# Editing a minibinder against a putative lumazine-binding protein

The target was a putative lumazine-binding protein from Bacteroidota.

Target sequence: MSANKNNNLIADYDAILAVAQVYVEGLKTGNVDLLKQTFHPDGLMAGFMPDGKLTTKLQFLFDFTEENGEAADVKAHVSILHKTETAAVVLVELEDLQGGVGSTDYLSFLKINGDWKALSKVFNLYWGR

Starting binder: SEDVTPQLKHPDNPNEEEYVAFIKKLERLLKKLKKEYEAATDPQEIYDLIRNMYLTRLVLVTMRISLEDLRAAKAAQ

Predicted structure:
């Protein structure tokens, strides 16, 4: 009889959460290198700007962070919504970006060559709180 | 502080000249907000100005990337 293995290892949950914390730290400190460490180079990002128009380029995240700087007061909550052996969806809730701006970020991850990397960020911005 | 969101609207599918003009408009808005921020003393006004600058930068950076993409597509001919 062949083995019946559980390939959803606790170590993989821990690794995904660690990468999500690097992402949060990148936002908090305004550190583009940490954000680039989170994402695969071919990563994508999409969400609506305050004028209601869609933005679709991951480069936006890096350029905006470079210009805008740190979000020193940001608070974050991170949850793994679901994972498989090689893929995951992670929810990052953010409060108190500059001026009290908030965000709900959905990060989609893949395990690539043994390392978890974000392949996409889809987000919803909030303001006026 | 005034909601800047109406000033962030731009034409659908702008051409190169429209991108350039709108980016200049947003740069002027951001400069105005920075001057108001430097002069502001009321904590709620300061908070609102920081938010308005954040929102303006989001759109400004998006427009700069869009213009770069348009120019790169033209240069590929």

All structures and changes in binding described here were predicted by a computational model, not measured.

## 1. P11E

Each mutant was made from, and compared with, the best design so far, called the template. The first replaced Pro11, in a binder loop that only grazed target Lys53. The predicted effect was strongly negative, and the model could no longer place the binder reliably. Proline restricts the backbone, so it may have shaped the loop from which binder His10 and Asp12 reached Lys53.

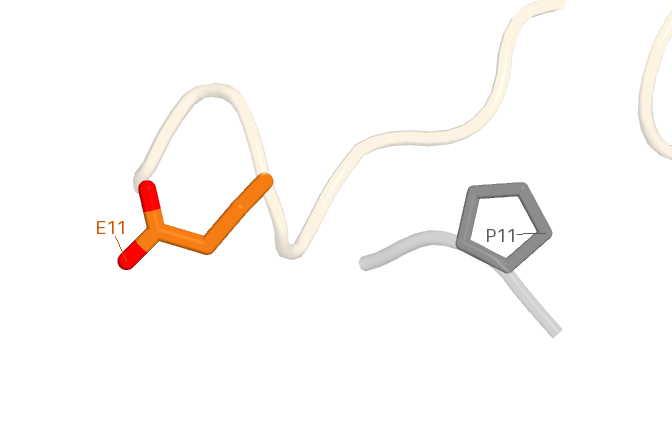
P11E overlaid on the template's pose, with no target residue near enough to draw; close-ups show old side chains in gray, new ones in orange and target residues in blue. Only one of the repeated predictions is pictured each time, with dashes for its possible hydrogen bonds; the description keeps to bonds found in a majority of the models.

## 2. V61A

Val61, on the binder's third helix, lay against target Phe60, Asp63, Phe64 and Glu67. The alanine mutant ranked far lower and had no dependable docking arrangement. Removing two methyl groups probably left a gap beside the two aromatic rings.

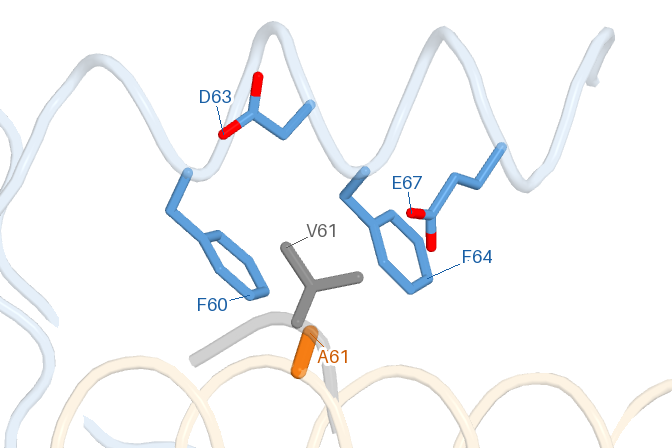
V61A with target Phe60, Asp63, Phe64 and Glu67.

## 3. Y47I

Earlier in the same helix, binder Tyr47 rested on the target loop at Gly99 and Gly100, hydrogen-bonding to the Gly100 backbone. Isoleucine made a much poorer predicted binder, whose position was uncertain. Its nonpolar side chain, branched close to the backbone, may have fitted badly against the loop's polar main chain.

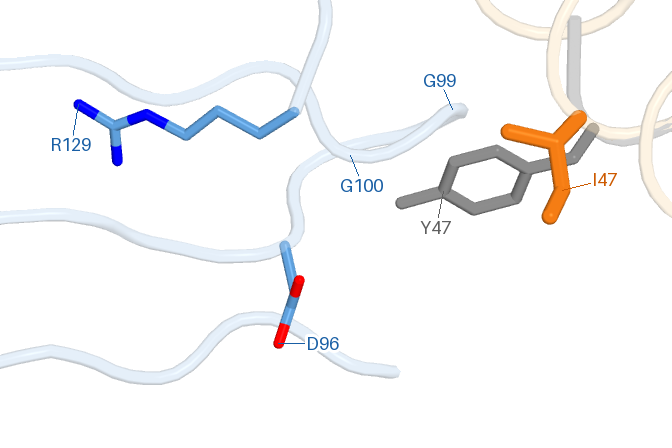
Y47I overlaid on the template's pose, with target Asp96, Gly99, Gly100 and Arg129.

## 4. L55F

Binder Leu55, in helix 3, touched target Pro50 and Trp127. With phenylalanine there, the design was far less likely to bind, by the model, and no trustworthy complex emerged. Although both residues are hydrophobic, the larger, rigid ring may not have fitted the space.

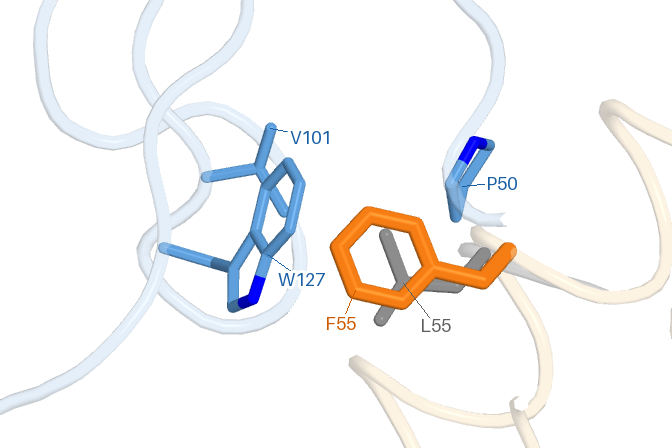
L55F with target Pro50, Val101 and Trp127.

## 5. D69T

Farther along helix 3, binder Asp69 formed a salt bridge with target Lys57. Threonine ranked much lower, leaving the binding geometry unresolved. A neutral hydroxyl cannot supply an ion pair, which suggested that the negative charge mattered.

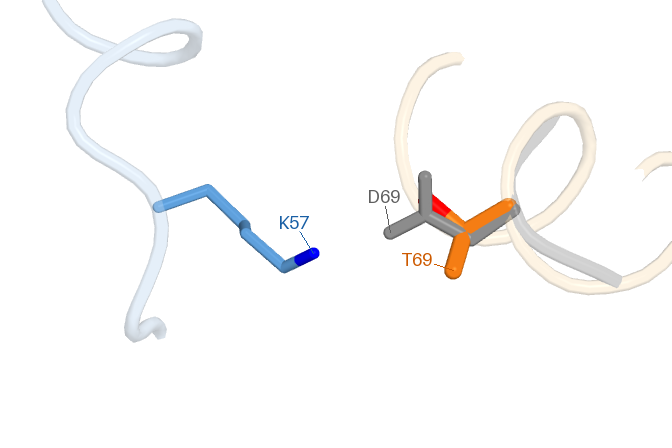
D69T overlaid on the template's pose, with target Lys57.

## 6. S66R

Binder Ser66, also in helix 3, had no consistent partner on the target. The arginine mutant was a better predicted binder and became the template.

Arg66 hydrogen-bonded to the backbone of target Leu54, in a strand that serine was presumably too short to reach. Elsewhere, binder Thr5 met target Trp127, binder His10 met target Asp51, and binder Arg51 bonded to the target's Gly99 backbone. The gain may therefore have reflected a wider settling of the interface.

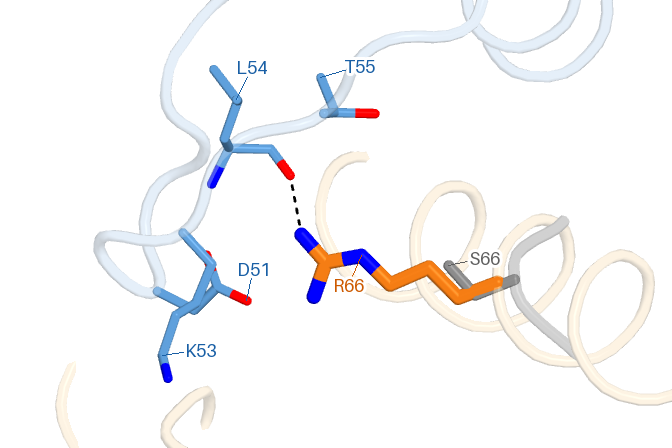
S66R with target Asp51, Lys53, Leu54 and Thr55.

## 7. Y54M

Binder Tyr54 projected from helix 3 into a largely hydrophobic patch formed by target Phe64, Asn68, Leu97, Gln98 and Val101. For methionine the predicted effect was negative, so the template was kept. Met54 retained these partners except Asn68. A flexible chain probably covered the patch less fully than the broad ring with its polar tip.

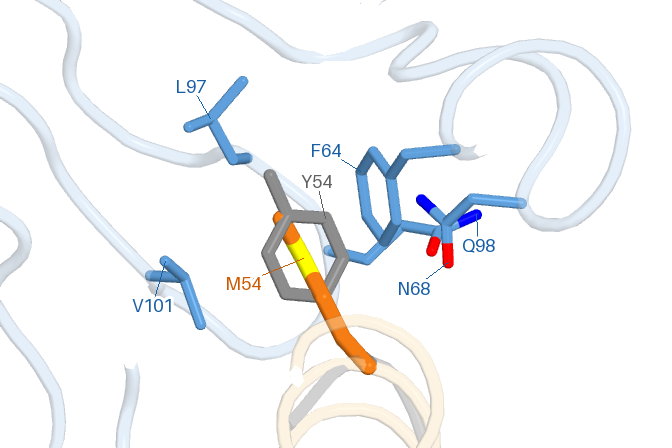
Y54M with target Phe64, Asn68, Leu97, Gln98 and Val101.

## 8. T62N

Thr62, in the binder's third helix, touched only target Met49. Asparagine ranked higher, and the edit joined S66R in the template.

Asn62 lay against target Met49, Thr55 and Phe60, and formed hydrogen bonds to Thr55 and the Leu54 backbone. Its amide can both donate and accept such bonds, which probably suited this stretch of strand. The improvement came even though binder Arg51 lost its bond to target Gly99.

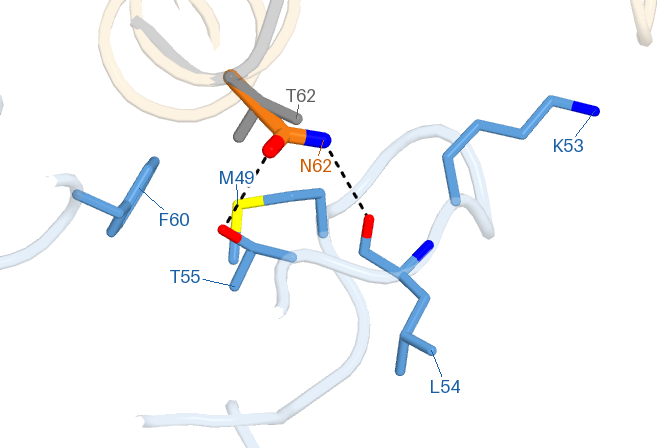
T62N with target Met49, Lys53, Leu54, Thr55 and Phe60.

## 9. R57M

From helix 3, binder Arg57 lay along target Phe64, Glu67 and Asn68, with a hydrogen bond to Asn68. The model judged the methionine mutant much less likely to bind and could not settle on its placement. Methionine offered a long nonpolar chain, but probably could not make up for the lost hydrogen bond and the positive charge near Glu67.

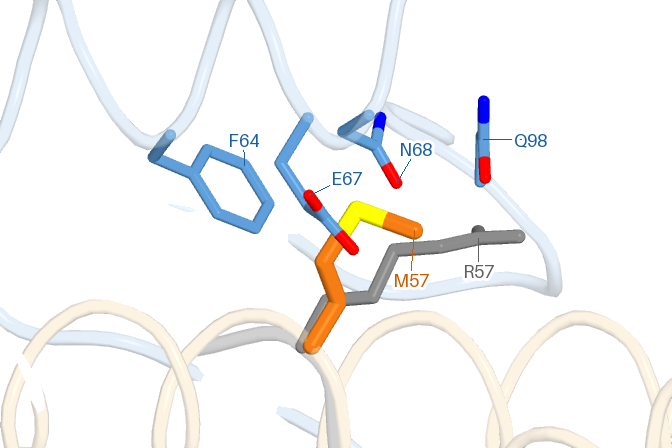
R57M overlaid on the template's pose, with target Phe64, Glu67, Asn68 and Gln98.

## 10. Y54D

Aspartate was next put in place of binder Tyr54, whose ring covered the target patch around Phe64, Leu97 and Val101. This mutant ranked far below the template, without a credible bound structure. A short, charged side chain would cover little of that surface and be costly to shield from water, which may explain why it fared worse than methionine.

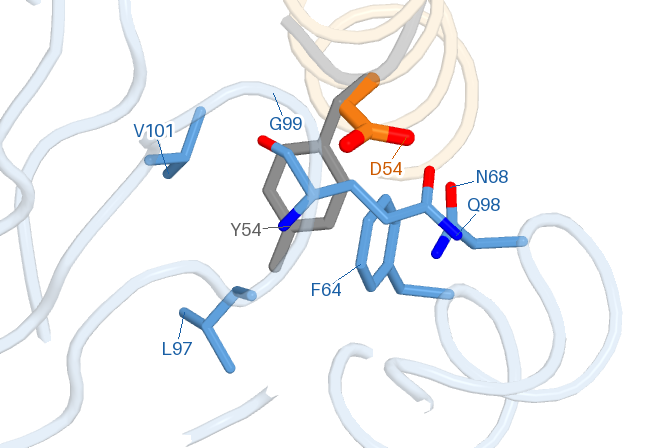
Y54D overlaid on the template's pose, with target Phe64, Asn68, Leu97, Gln98, Gly99 and Val101.

## 11. K9R

Lys9, in the binder loop, brushed target Pro50 and Asp51. Arginine left the ranking essentially unchanged and was not carried forward. Arg9 made no lasting contact, although binder Arg51 recovered its bond to the target's Gly99 backbone. Position 9 seemed peripheral, with either basic residue acceptable.

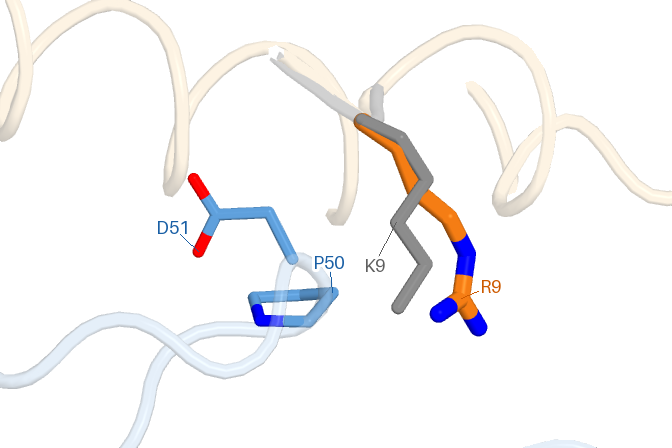
K9R with target Pro50 and Asp51.

## 12. D69L

Leucine replaced binder Asp69, the salt-bridge partner of target Lys57. The result was a far poorer predicted binder that the model could not dock with confidence. Leucine resembles aspartate in shape but has no charge, so shape alone appeared insufficient.

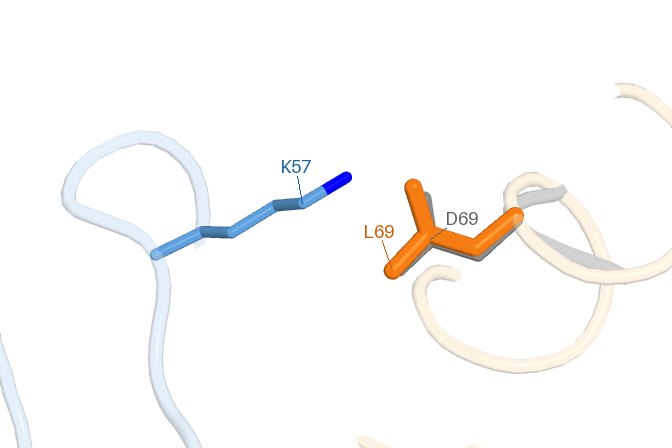
D69L overlaid on the template's pose, with target Lys57.

## 13. D69R

This edit reversed the charge of binder Asp69, opposite target Lys57. Its predicted effect was large and negative, and the binder's orientation became uncertain. Arginine would be expected to repel the lysine, but since neutral replacements also did badly, losing the salt bridge was the simplest shared explanation.

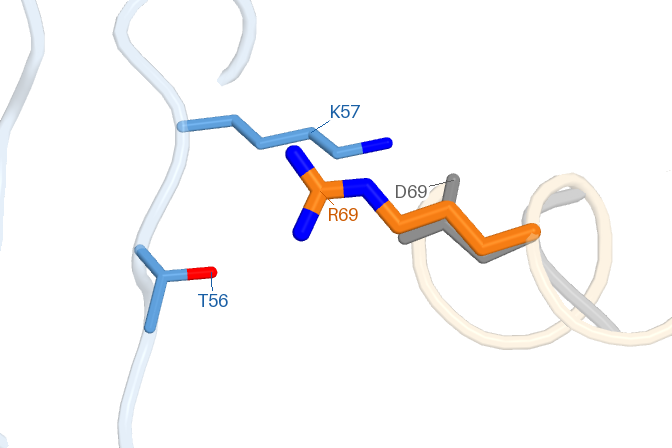
D69R overlaid on the template's pose, with target Thr56 and Lys57.

## 14. R66M

Binder Arg66, hydrogen-bonded to the backbone of target Leu54, was exchanged for methionine. The mutant ranked about level with the template, which kept its arginine.

Met66 had no regular target contact, while binder Arg51 touched target Val101 and bonded to the Gly99 backbone. The Arg66 bond was thus dispensable here. Perhaps Asn62 already secured the strand, or the Arg51 contacts compensated.

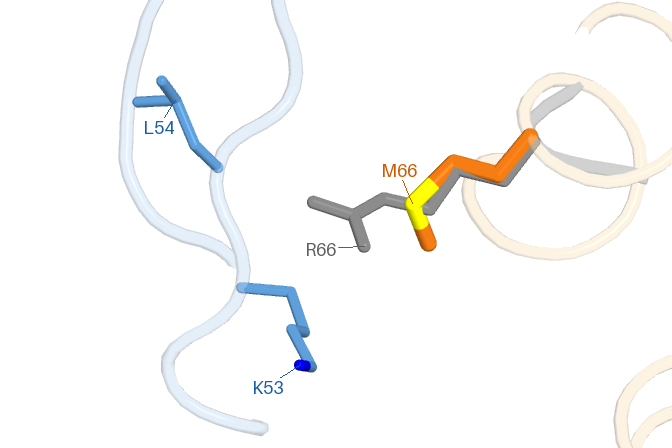
R66M with target Lys53 and Leu54.

## 15. N62W

Tryptophan was substituted for binder Asn62, which touched target Met49 and Phe60 and hydrogen-bonded to Leu54 and Thr55. By the model, this design was less likely to bind, and it was set aside.

Trp62 lay against target Met49, Thr55, Lys57 and Phe60 but made neither hydrogen bond. Binder Arg66 also lost its bond to target Leu54. Extra bulk apparently did not compensate for well-placed polar groups.

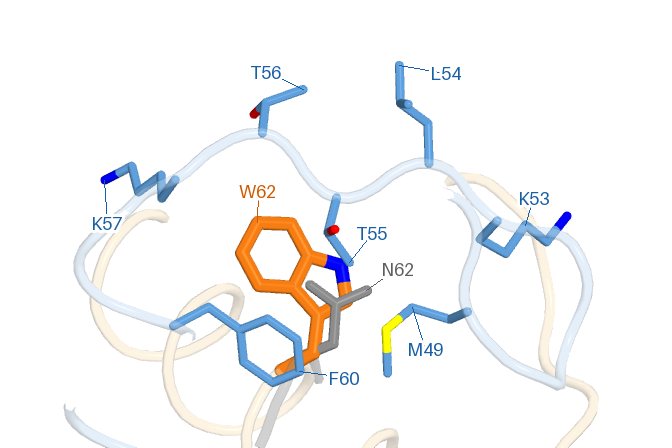
N62W with target Met49, Lys53, Leu54, Thr55, Thr56, Lys57 and Phe60.

## 16. Y47K

Binder Tyr47, still resting on target Gly99 and Gly100 and bonded to the latter's backbone, was changed to lysine. The predicted effect was positive, and this mutant became the template.

Lys47 touched only Gly99, so the contacts did not explain the gain. They did show that the Gly100 bond was not required. Lysine is flexible, polar and more favorable in a helix than isoleucine, any of which might account for the contrast with Y47I, although that edit was made on an earlier template.

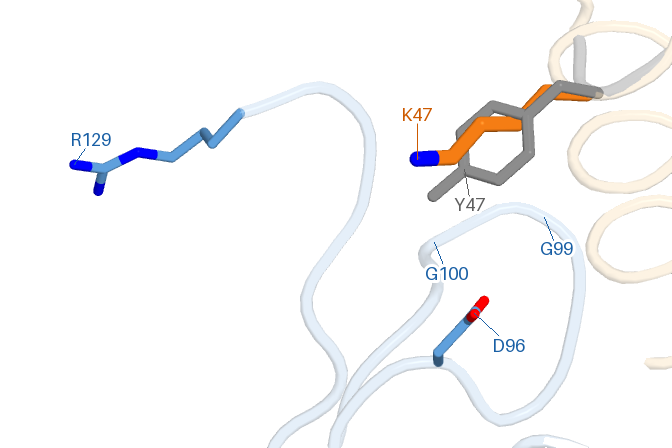
Y47K with target Asp96, Gly99, Gly100 and Arg129.

## 17. Y54E

Glutamate replaced binder Tyr54 among target Phe64, Asn68, Leu97, Gln98 and Val101. The mutant ranked far lower, gave no reliable complex and was not kept. An extra methylene group relative to aspartate did not help, suggesting that negative charge suited this largely nonpolar patch poorly at either length.

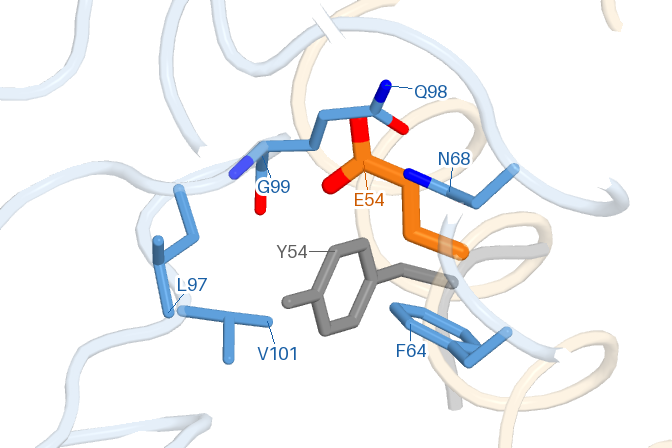
Y54E overlaid on the template's pose, with target Phe64, Asn68, Leu97, Gln98, Gly99 and Val101.

## The resulting design

The best design was the mutant from step 16, carrying Y47K, T62N and S66R. It ranked far higher than the starting binder, and its interface was predicted with confidence.

Final binder: SEDVTPQLKHPDNPNEEEYVAFIKKLERLLKKLKKEYEAATDPQEIKDLIRNMYLTRLVLVNMRIRLEDLRAAKAAQ

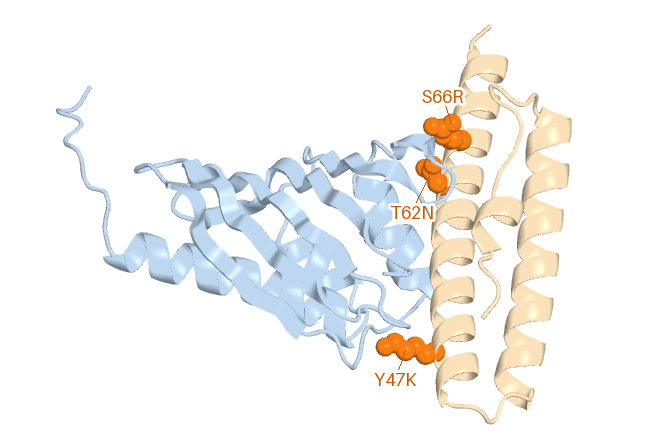
The final complex, with the target in pale blue, the binder in pale orange and the side chains that differ from the start as orange spheres.

## What the predictions favored

Binder helix 3 carried most of the interface, and the predictions favored closely fitted side chains on the target's nonpolar surfaces. These were Tyr54 against target Phe64, Leu97 and Val101, Val61 against target Phe60 and Phe64, and Leu55 against target Pro50 and Trp127. Shrinking position 61, enlarging 55 or making 54 acidic was strongly disfavored, and even methionine at 54 fell short. Binder Leu58 also lay in this core but was not varied.

Around the core, the model preferred matched polar groups: binder Arg57 beside target Glu67 and Asn68, binder Asp69 opposite target Lys57, and a small amide at binder position 62 bonding to target Leu54 and Thr55. Removing either charge, or putting a bulky ring at 62, was predicted to weaken binding.

There was more latitude at the binder's edges. Position 47 favored lysine over tyrosine but strongly disfavored isoleucine. At 66, arginine outranked serine and methionine later matched it, suggesting a preference for a long side chain. In the loop, position 9 accepted lysine or arginine, whereas the predictions favored keeping Pro11, probably for the shape it gave the backbone.